The target is an ester cyclase from Actinomycetes.

Target sequence: MVGLAALGQDNAAAFRRLIVDGFQAGDPGVVDELVSPDLVEHQFGSESSGPAAVARLRQAIREVHAGMPDVRYSFDAVVADGDTIWTRMTARGTDTGGVLGRRPSGRKISITVVDIARFREGKLVEHWGVPDRFTLLTQAGHLGELLRPRATAER

Starting minibinder sequence: MDEIDNNGDFEPIGDVVVVDDDDGIIIFIEYFRVKGELVLMVDVIISNGDDKELLSFLVIAPSSSSSEEDDEEAVESVIELVLSLLSS

The two are predicted to dock like this:
């Protein structure tokens, strides 16, 4: 039986592998090793679970890497609380592939990402968190497209 | 030397849901205090007819002697900013 500090270190290491081997390297297959098939995901303003949550995670890995093939993450803070890891990271890269499904800007990106990850038996079972998409859109030069006034006189 | 495992360094504070039916905007905010910093995780759902857009962002305030009332004011300020940017 490992101590509480060692368990937090193991969970933090598993989370780092998901970021580095998954998001950074562009390999969604890491999900099969590190993520529970019963995953509950709270990101995106609503809850998803099971196969849908796992599929969204695989797709997020593909999309981040496709938008920024050179993406790198630094871990700025890591806090363990029982079976839960809180992380604050900085994601850096170049928008050569078109971040967030928009036209590639060619600009350098540096944004904060916050994740809260609960683990059970070494696998991710529950996740909250967001990248700072507002700053991402600003840096990529797409914020104006989101903030454009809506047409008022319809038809 | 243990750099992780301080339960006092991570404190959920609260959450807020704001619905603006007229503009099709829903704002979810969860906010936390982590190592003295106030962190707001903001999700915004914007509905335009059949299409929905998800916008998310973070507000991180530096460590300071903030009260609970200051935290709530920060959350309210973010709500006002989002609605101002998206509703007119």
């Amino acid at each position: 039986m490992v101590g509480l500090a060692a368990l937090g270190q193991d969970n933090a290491a598993a989370f780092r592998r998901l970021i580095v081997d998954g998001f950074q390297a562009g390999d969604p297959g890491v999900v099969d090793e590190l993520v529970s098939p019963d995953l509950v995901e709270h990101q995106f303003g609503s809850e998803s679970s099971g196969p849908a949550a796992v599929a969204r995670l695989r797709q997020a890995i593909r999309e981040v890497h496709a938008g920024m093939p050179d993406v790198r993450y630094s871990f700025d803070a890591v806090v363990a609380d029982g079976d839960t890891i809180w992380t604050r990271m900085t994601a850096r890269g170049t928008d050569t592939g078109g971040v967030l499904g928009r036209r590639p800007s060619g600009r350098k990106i540096s944004i904060t990402v916050v994740d809260i990850a609960r683990f059970r038996e070494g696998k991710l079972v529950e996740h909250w968190g967001v990248p700072d998409r507002f700053t991402l859109l600003t840096q990529a030069g797409h914020l104006g497209e989101l903030l454009r006034p809506r047409a008022t006189a319809e038809r | 030397m243990d750099e992780i495992d301080n339960n006092g360094d991570f404190e959920p504070i609260g959450d807020v849901v704001v619905v603006d039916d007229d503009d099709g905007i829903i704002i979810f905010i969860e906010y936390f205090r982590v190592k003295g910093e106030l962190v707001l995780m903001v999700d915004v759902i914007i509905s335009n007819g059949d299409d929905k857009e998800l916008l998310s962002f973070l507000v991180i305030a530096p460590s300071s002697s903030s009260s609970e009332e200051d935290d709530e004011e920060a959350v309210e300020s973010v709500i006002e900013l989002v609605l101002s940017l998206l509703s007119s």

All structures and binding changes here are computed by a model that scores predicted interfaces, and none is measured.

## Binder positions 34 and 53

Could you say whether the binder attaches better after Val34Ala/Glu53Arg? No, it is predicted to attach far less well, and the starting design remains the baseline.

In that design, Val34 rests against the target's Trp86, and Glu53 forms a salt bridge with the target's Arg102. The variant cannot be placed reliably. Alanine offers the tryptophan less surface, and arginine would face a like charge, so either mutation could be responsible.

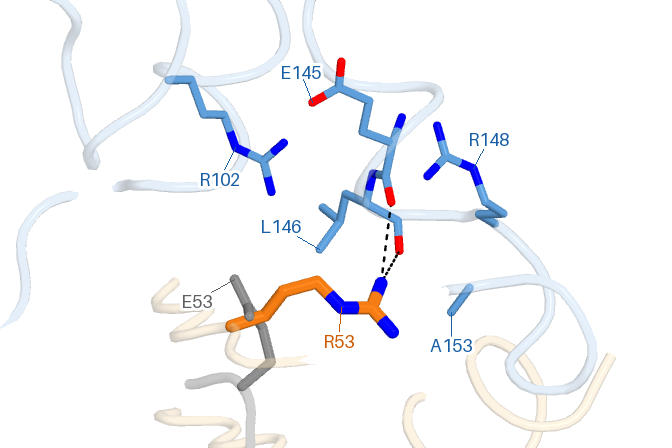
Glu53Arg near target Arg102, Glu145, Leu146 and Arg148, with the old side chain gray, the new one orange and the target's residues blue. Throughout, dashed lines are the polar contacts of just the one model drawn; the text follows the consensus of the predictions, so the two can differ.

## Binder positions 30 and 56

What does Glu30Lys/Ser56Ala do to affinity? Predicted affinity decreases sharply, and the baseline stands.

Glu30 only grazes the target's Trp128. Ser56, on the binder's fourth strand, is much more involved, hydrogen bonding to target Pro131, Arg133 and Phe134. The variant has no dependable binding position. Alanine could keep the backbone bonds but lacks the hydroxyl, a plausible cause, although the charge reversal at 30 may also matter.

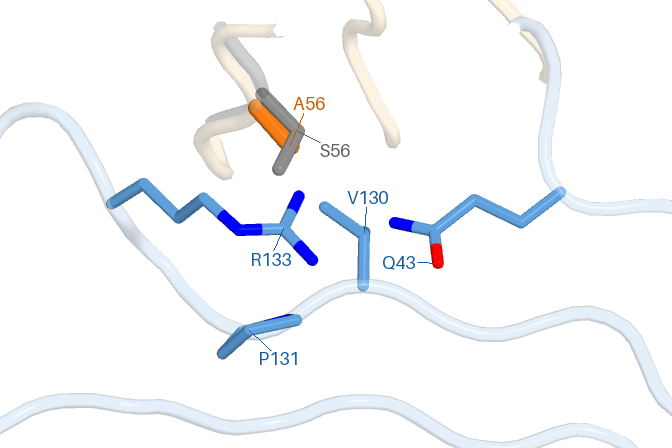
Ser56Ala beside target Gln43, Val130, Pro131 and Arg133.

## Binder positions 54 and 55

Before Leu54Met/Leu55Arg goes on the order sheet, does it hurt binding? Yes, modelled binding suffers badly, and the pair is dropped.

On the fourth strand, Leu54 touches the target's Phe44, while Leu55 nestles among its Arg133, Phe134 and Leu146. The model finds no convincing arrangement for the variant. Methionine is a mild substitution, so suspicion falls on arginine, which would bring positive charge into a largely greasy site beside another arginine.

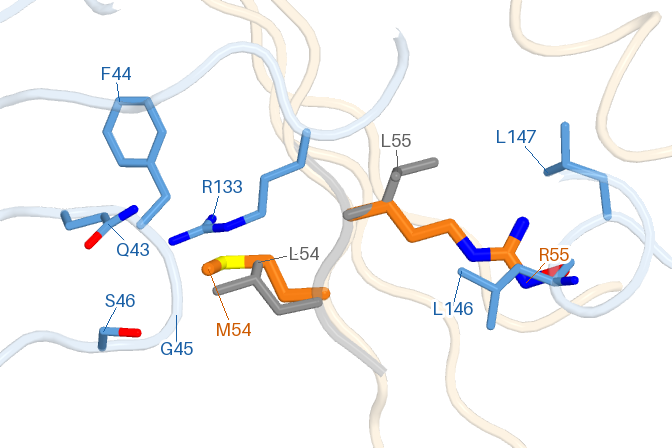
Leu54Met/Leu55Arg with target Phe44, Arg133, Leu146 and Leu147.

## Binder positions 4 and 34

Does binding rise after Ile4Leu/Val34Glu? No, it is predicted to fall steeply, leaving the baseline unchanged.

Ile4, in a loop, lies against target Gln9, Ala12, Val78 and Ala80. Leucine keeps its hydrophobic character, whereas glutamate at 34 would press a charge against the target's Trp86. The variant's placement is too uncertain to give contacts. Both replacements of Val34 accompany large losses, suggesting that valine suits the site, though neither is tested alone.

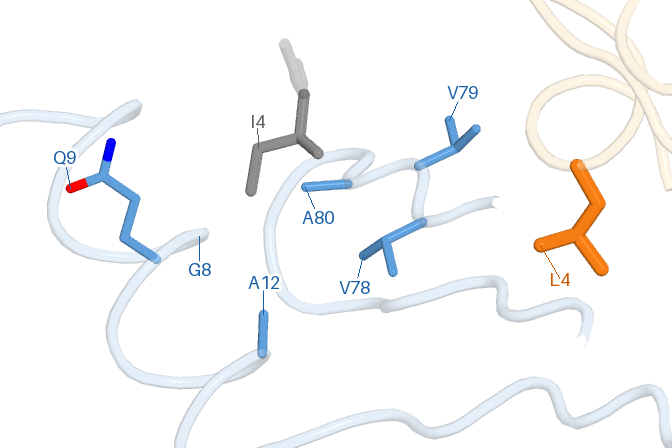
Ile4Leu, laid onto the earlier design's pose, near target Gln9, Ala12, Val78 and Ala80.

## Binder position 43

Would Asp43Ser be a step backward? No, it is a predicted step forward, and this variant becomes the baseline.

Asp43, on the third strand, only brushes target Gln43, Phe44, Gly45 and Val130. Serine settles against Phe44, while the binder's Leu58 loses touch with target Asp132. The gain belongs to this single mutation. A small neutral side chain probably sits more easily by the aromatic ring than a carboxylate, which is costly to strip of water.

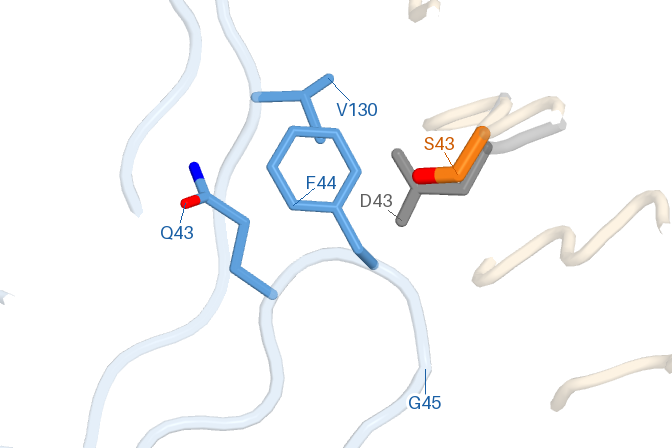
Asp43Ser beside target Gln43, Phe44, Gly45 and Val130.

## Binder positions 41 and 55

Should we expect Met41Leu/Leu55Val to boost binding? No, expect a steep decline, so neither mutation is kept.

Met41, on the third strand, reaches target Ile116, Gly129 and Val130, and Leu55 meets target Phe134 and Leu146. No trustworthy complex emerges for the variant. Both replacements are hydrophobic but shorter, which suggests that reach and shape matter here as well as greasiness.

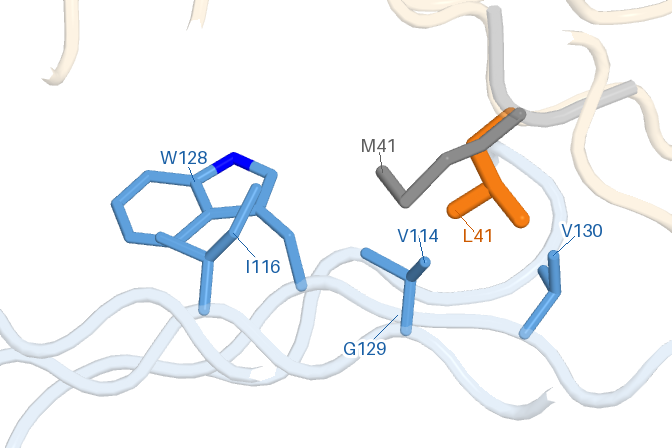
Met41Leu, laid onto the earlier design's pose, near target Val114, Ile116, Gly129 and Val130.

## Binder positions 6 and 58

Does the binder attach better after Asn6Leu/Leu58Phe? No, it attaches less well in the model, and the baseline holds.

Leucine at loop position 6 leans on target Ala5 and Gly8, where asparagine made only glancing contact. Phe58 keeps leucine's target partners, Thr112, Val113, Val114 and Val130, and adds Pro131 and Asp132. The binder's Ile26 and Ile45 gain target Phe44, but its Asp23, Phe28 and Met41 lose contacts. The larger ring may be nudging the binder out of position, though the leucine could contribute.

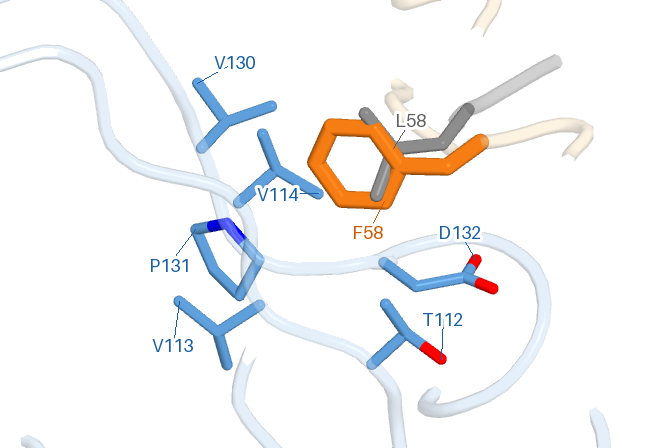
Leu58Phe among target Thr112, Val114, Val130, Pro131 and Asp132.

## Binder positions 6 and 81

How does Asn6His/Leu81Phe affect affinity? Computed affinity increases, and both mutations join the baseline.

Asn6 skims target Leu4, Ala5 and Ala80, and histidine skims only Ala80. Position 81, in the binder's helix, makes no lasting target contact as either leucine or phenylalanine. The contacts do not explain this gain.

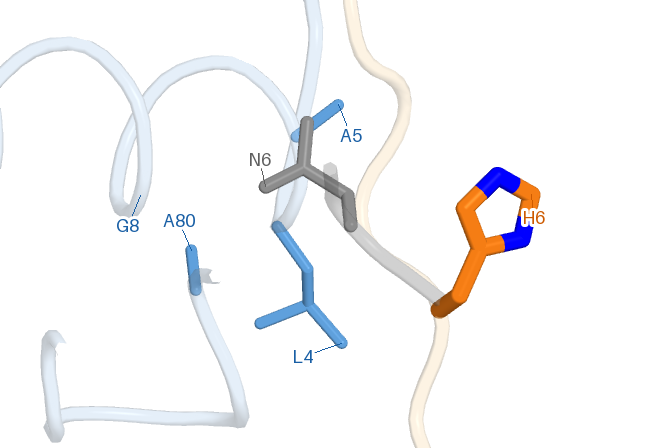
Asn6His near target Leu4, Ala5, Gly8 and Ala80.

## Binder positions 53 and 60

Before ordering Glu53Leu/Ile60Glu, should we worry that it hurts binding? Yes, predicted binding suffers greatly, and the variant is set aside.

Both positions lie on the fourth strand. Leu53 keeps contact with target Leu146 and adds Leu137, but gives up the salt bridge to Arg102. Ile60 lies along the target's Arg88, whereas glutamate finds no stable partner despite its complementary charge. The binder's Val34 also loses target Val79. Both replacements of Glu53 come with large losses, consistent with a valuable salt bridge, though each has a companion mutation.

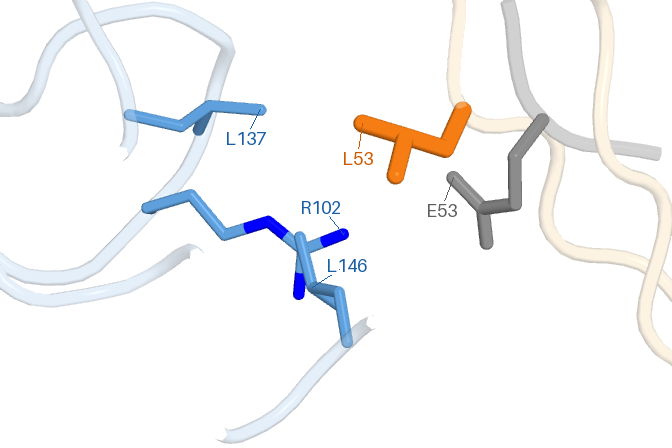
Glu53Leu with target Arg102, Leu137 and Leu146.

## Binder positions 57 and 58

Does binding rise with Phe57Arg/Leu58Tyr? No, it falls a long way in the prediction, so the baseline stays.

Phe57 meets the target's Phe134, and Leu58 fits against its Thr112, Val113, Val114 and Val130. The variant cannot be docked with confidence. Arginine would replace an aromatic pairing with a charge, and tyrosine would bring bulk and a hydroxyl to a mostly nonpolar patch. Either could account for the loss.

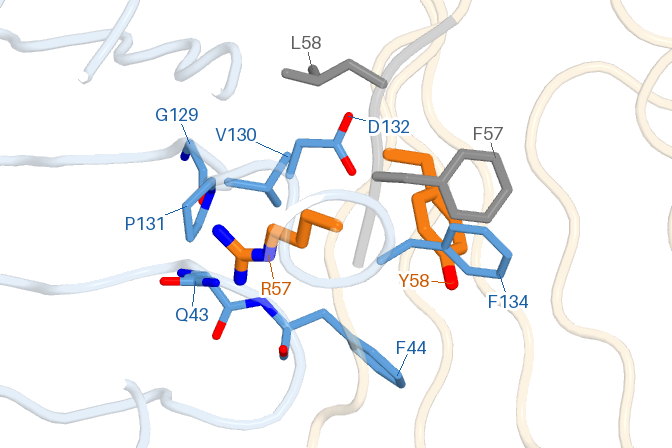
Phe57Arg/Leu58Tyr, laid onto the earlier design's pose, near target Val130, Pro131, Asp132 and Phe134.

## Binder positions 10 and 32

Would Phe10Ile/Phe32Tyr set this binder back? No, the model sees a step forward, and the pair is carried into the baseline.

On the first strand, isoleucine keeps phenylalanine's contacts with target Asp81 and Trp86, exchanges Ile116 for Thr84, and gains a hydrogen bond to Asp81 involving the backbone. On the second strand, Tyr32 still covers target Trp86 and Ile116 and now hydrogen bonds to Trp86. Adding polar bonds while retaining hydrophobic contact plausibly explains the gain, but the credit cannot be divided.

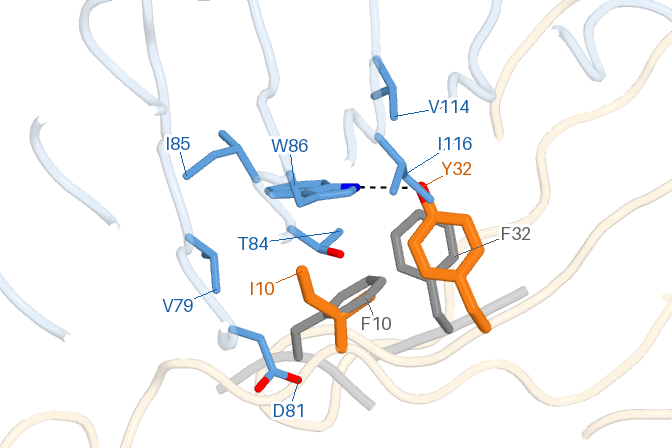
Phe10Ile/Phe32Tyr with target Asp81, Thr84, Trp86 and Ile116.

## Binder positions 7 and 54

Is Asn7Thr/Leu54Phe likely to boost binding? No, a decline is expected, and the baseline is retained.

Asn7, in a loop, has no persistent partner, and threonine just grazes target Ala80. Leu54 touches target Phe44 and makes a backbone hydrogen bond with Arg133, while phenylalanine keeps only a faint contact with Arg133. The ring may fit this spot poorly. New hydrogen bonds between binder Asp5 and target Val78, and contact between binder Ile4 and target Ala80, apparently do not compensate.

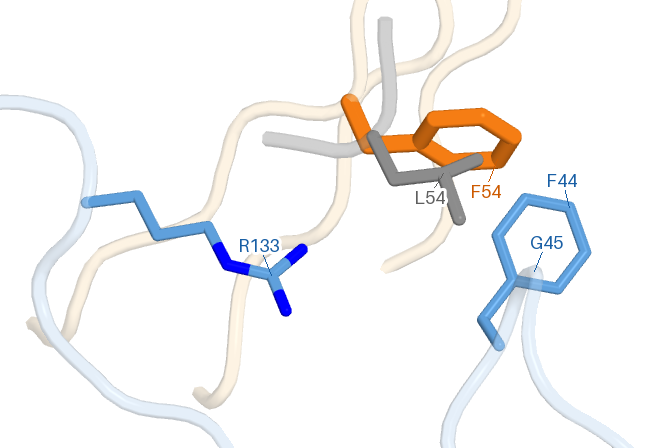
Leu54Phe near target Phe44, Gly45 and Arg133.

## Binder positions 28 and 88

Can you tell whether the binder attaches better after Phe28Lys/Ser88Asn? Yes, it is predicted to attach better, making this the new baseline.

On the second strand, Phe28 lies over target Gly45, whereas lysine lies against Phe44, a ring that suits its long hydrocarbon stem. Asn88 lightly touches target Arg148 and Arg150, where serine had no steady partner. Binder Ile26 and Ile45 also reach Phe44, and His6 hydrogen bonds to the backbone of target Ala5. Meanwhile, binder Leu54 loses Phe44 and its bond to Arg133, and Leu58 loses Val113. Regrouping around Phe44 may help, though neither mutation is isolated.

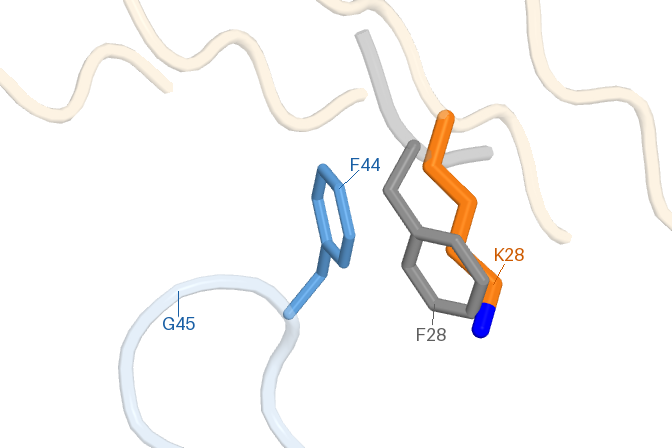
Phe28Lys beside target Phe44 and Gly45.

## Binder position 58

What effect does Leu58Pro have on affinity? Modelled affinity decreases greatly, and leucine stays.

Proline still touches target Thr112, Val114 and Val130, and adds Asp132. Elsewhere, binder Ile26 and Lys28 lose target Phe44, Met41 shifts from target Gly129 to Trp128 and Val130, and Glu53 gains a salt bridge with target Arg133. Proline constrains the backbone and lacks an amide hydrogen, so it probably distorts the fourth strand. Together with the aromatic variants, this suggests that leucine has the size and backbone freedom the site needs.

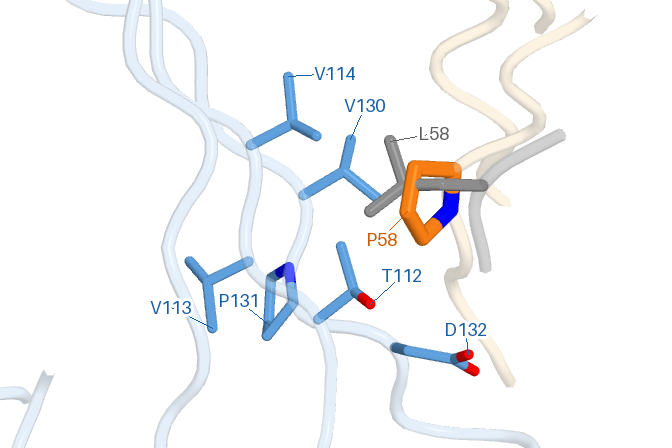
Leu58Pro among target Thr112, Val114, Val130 and Asp132.

## Binder positions 1 and 2

Before Met1Asp/Asp2Val goes on an order, does it hurt binding? No, it is predicted to be essentially neutral, and the baseline is unchanged.

Met1 hardly reaches the target's Arg16, but aspartate forms a salt bridge with it. Val2 lies along target Phe75, Asp76, Ala77 and Val78, where Asp2 had no regular contact. Binder His6 trades its bond to target Ala5 for contact with Gly8, and Leu58 regains Val113. Ordering a flexible chain end may cost about as much as these contacts return.

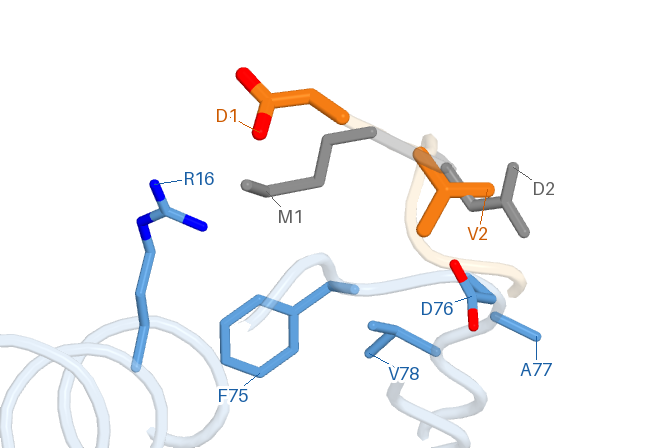
Met1Asp/Asp2Val with target Arg16, Phe75, Asp76, Ala77 and Val78.

## What the predictions favor

The best design carries Asn6His/Phe10Ile/Phe28Lys/Phe32Tyr/Asp43Ser/Leu81Phe/Ser88Asn. It is predicted to bind far better than the start, with a confidently modelled interface.

Final sequence: MDEIDHNGDIEPIGDVVVVDDDDGIIIKIEYYRVKGELVLMVSVIISNGDDKELLSFLVIAPSSSSSEEDDEEAVESVIEFVLSLLSN

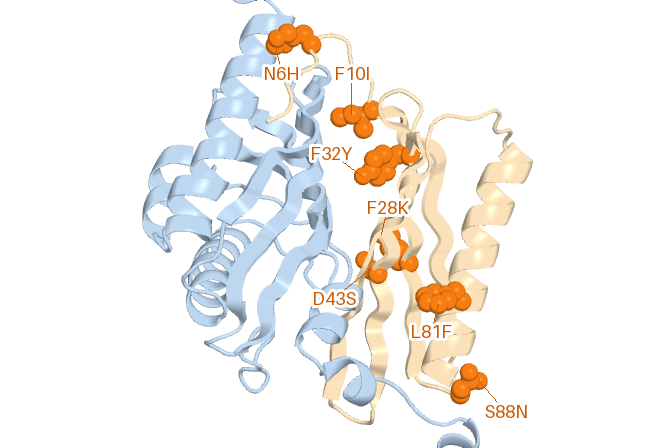
The whole final complex, with the target pale blue, the binder pale orange and the side chains that differ from the start as orange spheres.

The predictions favor preserving the binder's fourth strand: an acidic Glu53 for target Arg102, leucines at 54, 55 and 58, Ser56 for hydrogen bonds around target Pro131 and Arg133, and an aromatic Phe57 against target Phe134. They also favor the long Met41 reaching target Ile116.

Around the target's Trp86, the preferred binder residues are hydrophobic Ile10 and Val34, with Tyr32 supplying both a ring and a hydrogen bond. Its Phe44 is best met by a small, neutral Ser43, alongside Ile26, Lys28 and Ile45.

The clearest things to avoid are proline at binder position 58 and aspartate at 43, each compared on its own. Paired mutations also argue against aromatic rings at 54 or 58, charges at 34, 55, 57 or 60, shorter side chains at 34, 41 or 55, and losing the acid at 53 or the hydroxyl at 56. Extra contacts alone are no reason to expect tighter binding.